Substitutions in a minibinder against ubiquitin-like-specific protease 1A

The target is ubiquitin-like-specific protease 1A from asterids, possibly a single domain of it.

Target sequence: MDSGFWQFVKKAYHEMGNPGRKNLEYEFGKELVNYVKGVIPSLGKPWSICRYLYLPYCIPRSHWFAIEVDLQERQINILDSLPSSVHDAQLSNYMKPVRMVIPWLMKLHVNENYNTSMLKYKRVRPLPEQNNGSDCGLFTVKFIEFSLAGLDLSLVQAEHMMMWRVKMAAEIFAWHFDP

Starting binder sequence: MSDKQMQKLLTHIILQLGKIYSVLKKARKKAGGKDKEVDKAMDIVEKLQAQAFDMLYEVAERMRNQ

The two are predicted to dock like this:
Amino acid sequence: MDSGFWQFVKKAYHEMGNPGRKNLEYEFGKELVNYVKGVIPSLGKPWSICRYLYLPYCIPRSHWFAIEVDLQERQINILDSLPSSVHDAQLSNYMKPVRMVIPWLMKLHVNENYNTSMLKYKRVRPLPEQNNGSDCGLFTVKFIEFSLAGLDLSLVQAEHMMMWRVKMAAEIFAWHFDP
Amino acid sequence: MSDKQMQKLLTHIILQLGKIYSVLKKARKKAGGKDKEVDKAMDIVEKLQAQAFDMLYEVAERMRNQ
Repeated sequence: MDSGFWQFVKKAYHEMGNPGRKNLEYEFGKELVNYVKGVIPSLGKPWSICRYLYLPYCIPRSHWFAIEVDLQERQINILDSLPSSVHDAQLSNYMKPVRMVIPWLMKLHVNENYNTSMLKYKRVRPLPEQNNGSDCGLFTVKFIEFSLAGLDLSLVQAEHMMMWRVKMAAEIFAWHFDP
Repeated sequence: MSDKQMQKLLTHIILQLGKIYSVLKKARKKAGGKDKEVDKAMDIVEKLQAQAFDMLYEVAERMRNQ
């Protein structure tokens, strides 16, 4: 199941794709507009002052990966620690909603001169890969964290994930231990 | 709870939900995709992970803006 943001993007994509409709006349739902304006999440940034959007994405029944949307270059960069799980043809279909909807959100609610052609996308390669079936969420978190910190994504290595899992569990446990 | 502690807790929740999800994926495969209870459980885990990511985003943005 997708995040709330992705549910709304998919809905808008399907509604905008109907024959005979003009995208300029489409009325985005309040939820997507609130994301764009930084009302959601609380303390979020409006897209008018952002270059990059970082979005976790779930392919149902498969795995999570991170998406970096470069609003300036109009490029989606896919940060996927398990690229073998989804073939390029399948990935293309999963990316269509975000590639179409984001430019129209920008044009209608941020910058009336924004180019509304579909965004380009690519897988970032090379990128560290997970070595088990369960760590995609952690990799997604770390890719977003490191990107926001300006750190090299090559540092997000599978062999370090075991240590980070143990350290994080121990730190959380220590928070609840009364000395 | 500090924002730093909340960030770590939410990341840990995402990690634990990932472990549960991996088990459910194996169960789903064993059942040939025909176990409605496994599917319901996977829907719940996917939703919980999505909610944890939304909360994590809010915390991370708060920390970045300080």

All structures and binding outcomes described here are computed predictions, not measurements.

The S22D variant is predicted to bind the target more tightly than the starting design. In the binder's first helix, serine rests against target S134, while aspartate reaches both G133 and S134. The larger polar side chain may fit this target loop more closely. This variant becomes the running best.

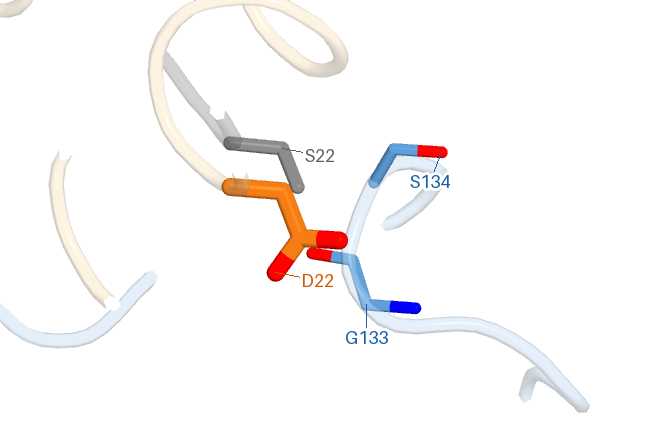
S22D beside target G133 and S134, with the old side chain in gray, the new one in orange and target residues in blue. These views use one predicted model apiece and draw its polar contacts as dashes; the text counts only contacts that most of the models share.

Relative to the running best, Q49M seems to favor complex formation in the model. In the binder's second helix, glutamine lies against target W64 and hydrogen-bonds to it. Methionine keeps only the packing, which suggests that a flexible nonpolar chain suits the indole ring better. Other contacts shift too, with binder D54 gaining a hydrogen bond to target Y35. Q49M is carried forward.

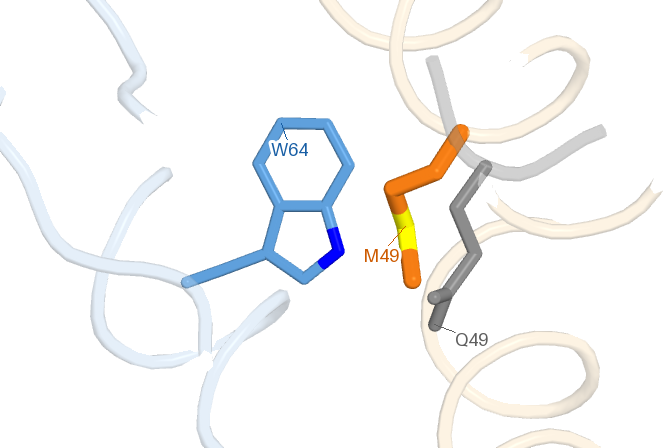
Q49M beside target W64.

The variant with K47E and D54A is expected to roughly keep the affinity of the running best. Both sit in the second helix. Glutamate only grazes target M1 and D2, where lysine rested on M1, and alanine gives up the hydrogen bond to target Y35. Neither old contact appears essential, though the effects could offset each other. The pair is not kept.

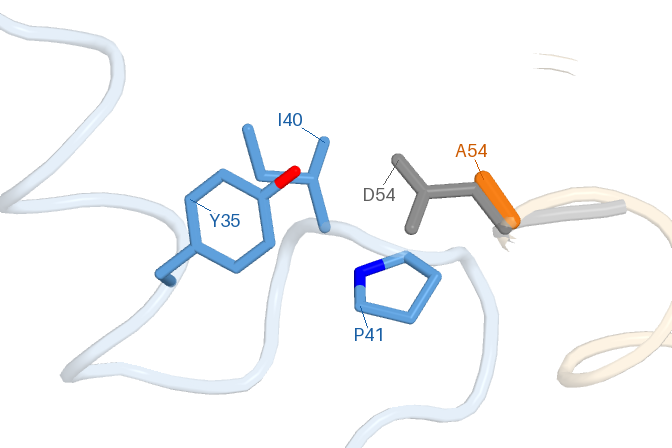
D54A with target Y35, I40 and P41.

The G18H variant should, by prediction, bind far less tightly than the running best. This first-helix glycine just brushes target S134. With histidine, the binder cannot be placed reliably, so there are no new contacts to interpret, although lack of room for the ring is plausible. Glycine stays.

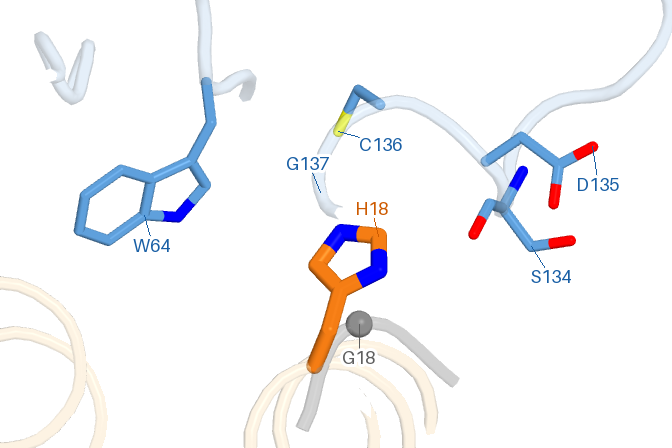
G18H with target W64, S134, D135, C136 and G137.

Relative to the running best, D43P is predicted to disfavor complex formation. The second-helix aspartate forms a salt bridge with target R61, whereas proline makes no lasting contact, and binder E46 also loses its bridge to R61. Both the missing charge and proline's tendency to distort helices may contribute. D43 stays.

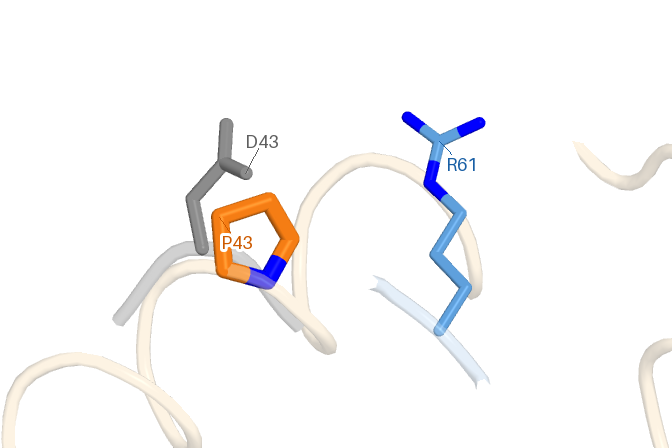
D43P beside target R61.

The variant with F53Y and R64W is expected to lose affinity. In the second helix, F53 nestles among target P56, W64, G137, T140 and V141. Tyrosine occupies the same site and hydrogen-bonds to the G137 backbone. Near the helix end, tryptophan removes the positive charge beside target K45 but only skims K45 and L148. Burying a hydroxyl may be costly, or arginine may be useful, and this variant cannot separate the two. Neither substitution is kept.

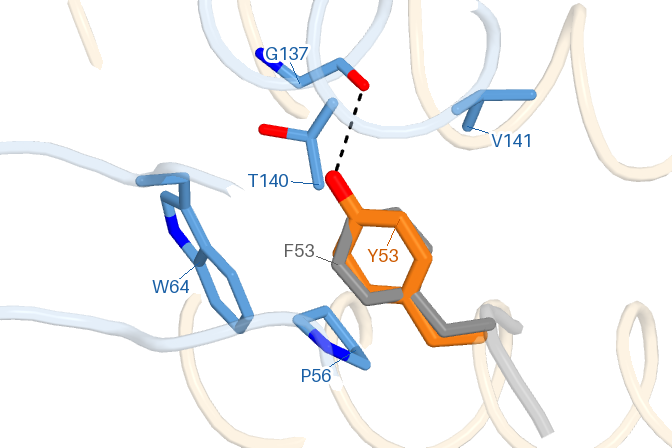
F53Y among target P56, W64, G137, T140 and V141.

The Y57F variant is predicted to bind more tightly than the running best. The second-helix tyrosine lies against target P41, while phenylalanine settles against target P56 and I144. Without its hydroxyl, the ring probably enters this nonpolar patch more easily. Binder T11 and H12 also gain contact with target W164 and M168, respectively. Y57F is carried forward.

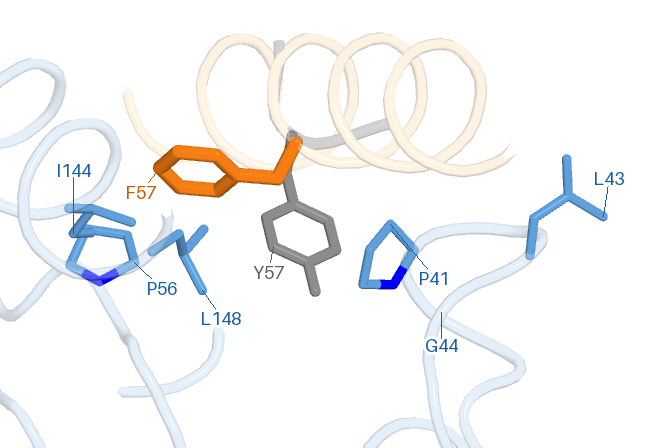
Y57F with target P41, P56, I144 and nearby residues.

Relative to the running best, K47E alone seems to leave modelled complex formation about the same. Lysine touches target M1 and S3 and hydrogen-bonds to the M1 backbone. Glutamate still touches M1 and has a backbone hydrogen bond to S3. Charge apparently matters little here, and the running best is unchanged.

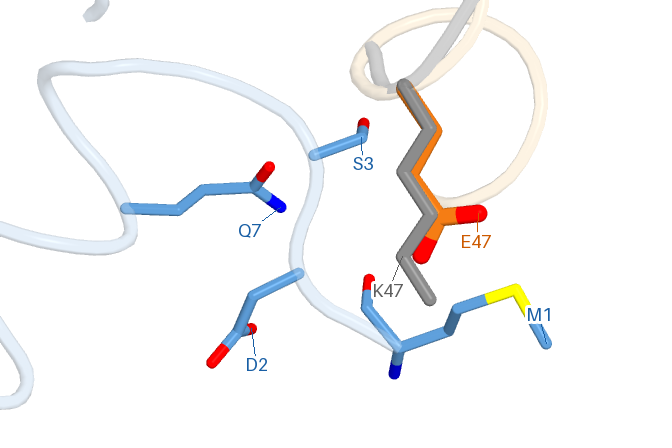
K47E with target M1, D2, S3 and Q7.

The R64M variant is expected to lose affinity. Arginine makes glancing contact with target L148, and methionine finds no steady partner. The hydrogen bond from binder D54 to target Y35 also disappears, but its loss was tolerated earlier, so the contacts do not explain this result well. R64 stays.

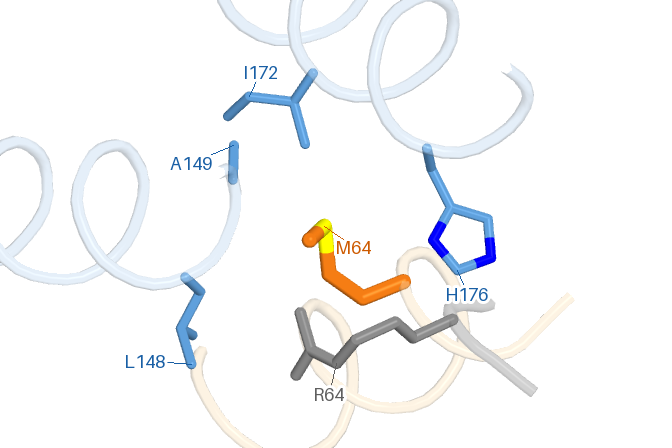
R64M with target L148, A149, I172 and H176.

The variant with K47E and A60V should, by prediction, bind more tightly than the running best. E47 trades lysine's contacts for a backbone hydrogen bond to target S3. Further along the second helix, valine reaches the edge of target E145 and L148, where alanine had no steady contact. New hydrogen bonds link binder Q7 to target E145 and binder R64 to the target L148 backbone. Since K47E alone was neutral in the same background, the gain likely depends on A60V, perhaps through better seating of the helices. Both substitutions are carried forward.

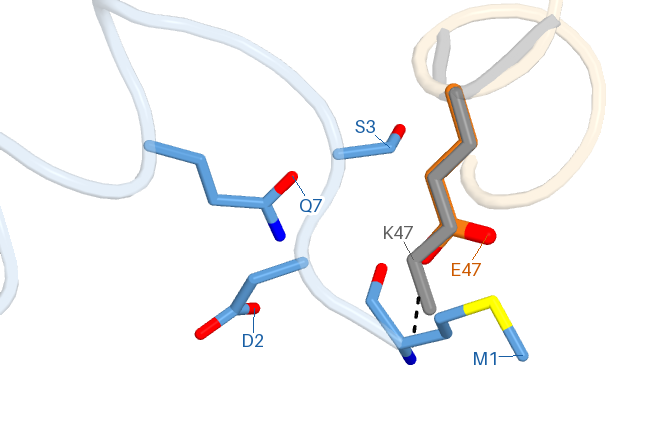
K47E, made together with A60V, near target M1, D2, S3 and Q7.

Relative to the running best, K25S with E61D is predicted to disfavor complex formation. In the first helix, lysine lies along target R61 and S62 and hydrogen-bonds to the S62 backbone, all of which serine loses. In the second, aspartate rests on target L43, which glutamate only brushed. Binder E46 also loses its salt bridge to target R61. A looser hold around R61 is a plausible cause, but neither substitution is isolated. Both are dropped.

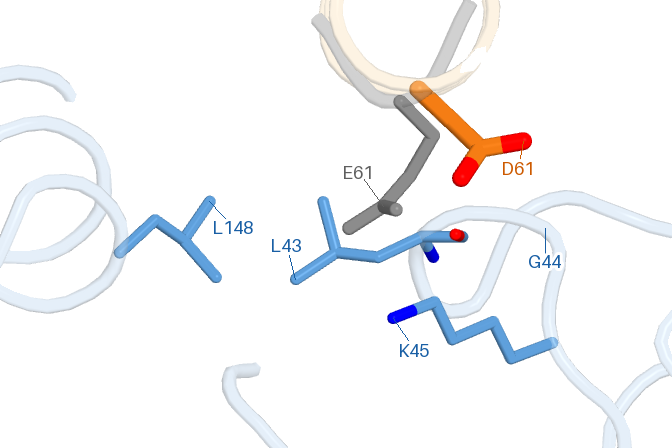
E61D with target L43, G44, K45 and L148.

The G18H variant, now made on the updated running best, is expected to lose a great deal of affinity. Where glycine hardly met target S134, histidine presses on S134 and C136 and hydrogen-bonds to the S134 and G137 backbones. Despite some gains nearby, binder Q7, H12 and I14 lose their respective contacts with target E145, M168 and G137. The ring probably pushes the first helix out of its preferred position. Glycine stays.

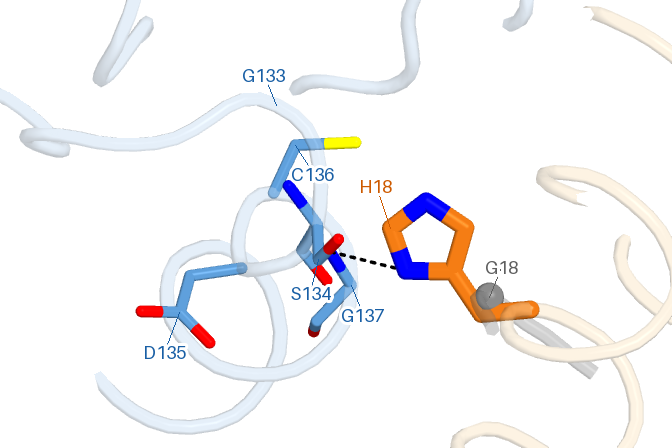
G18H beside the target stretch from G133 to G137.

The E46V variant is predicted to bind far less tightly than the running best. This second-helix glutamate touches target C58 and holds target R61 by a salt bridge and a hydrogen bond to its backbone. Valine replaces these with packing against target W64, and binder Y21 loses its hydrogen bond to the target S62 backbone. A short nonpolar side chain apparently cannot support this polar network. E46 stays.

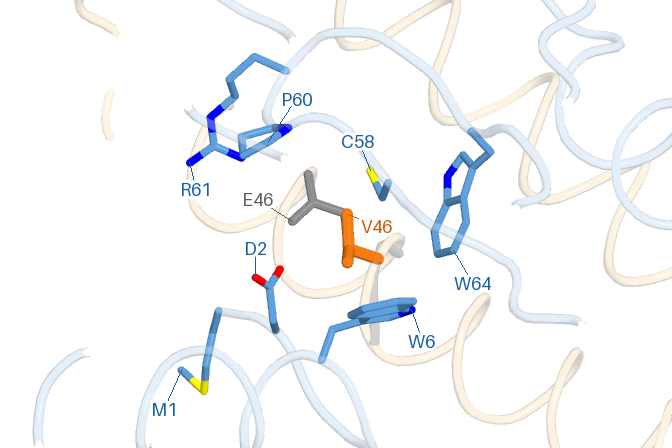
E46V with target C58, R61, W64 and nearby residues.

Relative to the running best, E47N seems to leave computed complex formation essentially unaffected. Asparagine retains the backbone hydrogen bond to target S3 and adds hydrogen bonds to target S3, Q7 and the M1 backbone. These may merely replace bonds to water. E47 stays.

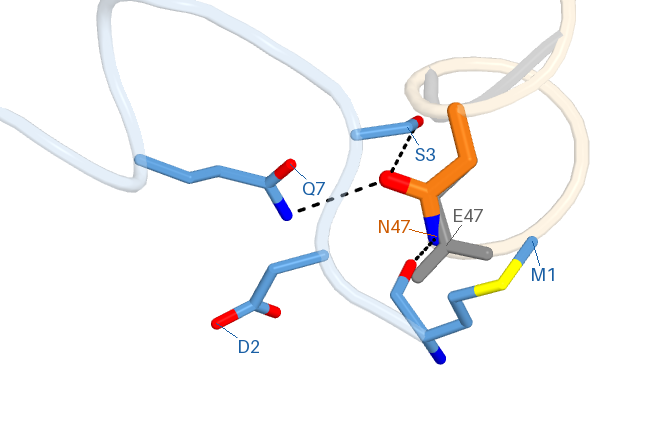
E47N with target M1, D2, S3 and Q7.

The variant with T11I and F57I is expected to lose affinity. At position 11 in the first helix, isoleucine meets target M168 as threonine did, though binder H12 loses its contact there. At position 57, isoleucine touches target P41 instead of P56 and I144. Leaving that patch may be the cost, consistent with the tyrosine comparison, but T11I could contribute. Neither is kept.

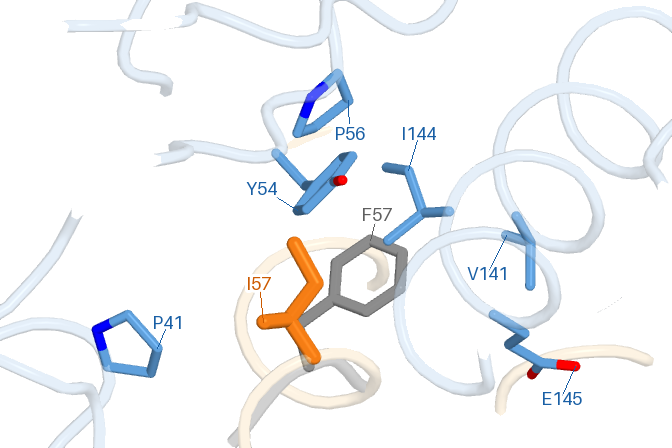
F57I with target P41, P56, I144 and nearby residues.

The R28I variant should, by prediction, bind about as well as the running best. The first-helix arginine lies against target R61, placing like charges together, while isoleucine scarcely reaches it. Binder Y21 shifts its packing from target R61 to S62 and W64. Relief of repulsion may be balanced by lost packing. R28 stays.

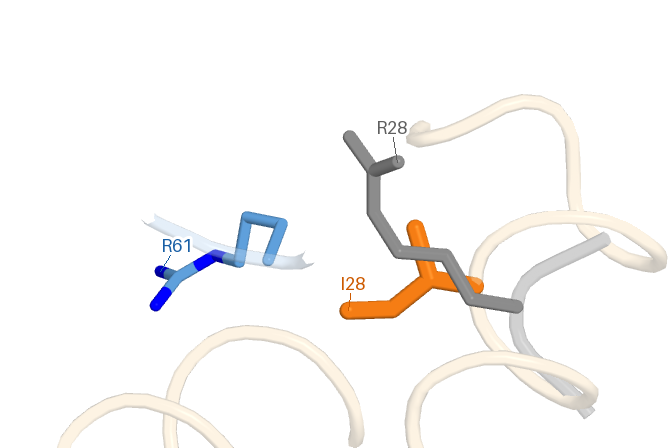
R28I beside target R61.

The overall best design carries S22D, K47E, Q49M, Y57F and A60V. It is predicted to bind far better than the starting design, and its interface is modelled with confidence.

Final binder sequence: MSDKQMQKLLTHIILQLGKIYDVLKKARKKAGGKDKEVDKAMDIVEELMAQAFDMLFEVVERMRNQ

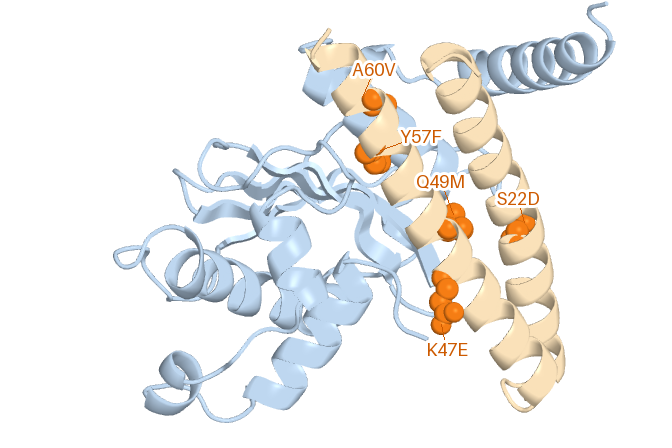
The final complex, with the target in pale blue, the binder in pale orange and side chains that differ from the start as orange spheres.

Against this target, the predictions favor a nonpolar face on the binder's second helix: methionine at 49 against target W64, phenylalanine at 53 among target P56, W64 and V141, and phenylalanine at 57 against target P56 and I144. Valine at 60 likely helps, and arginine at 64 fares better than methionine. On the first helix, binder T11, H12 and I14 cover target M168, I172 and V141, while glycine at 18 and aspartate at 22 suit the target loop around S134.

The predictions also favor a polar network around target R61 and S62, with acidic side chains at binder positions 39, 43 and 46 and hydrogen bonds from binder Y21 and K25. Binder positions 28 and 47 tolerate the changes tried. The substitutions most strongly disfavored are histidine at 18 and valine at 46, and proline at 43 is also best avoided. Extra hydrogen bonds do not by themselves improve predicted binding, which seems to depend more on matching each side chain's size and polarity to its site.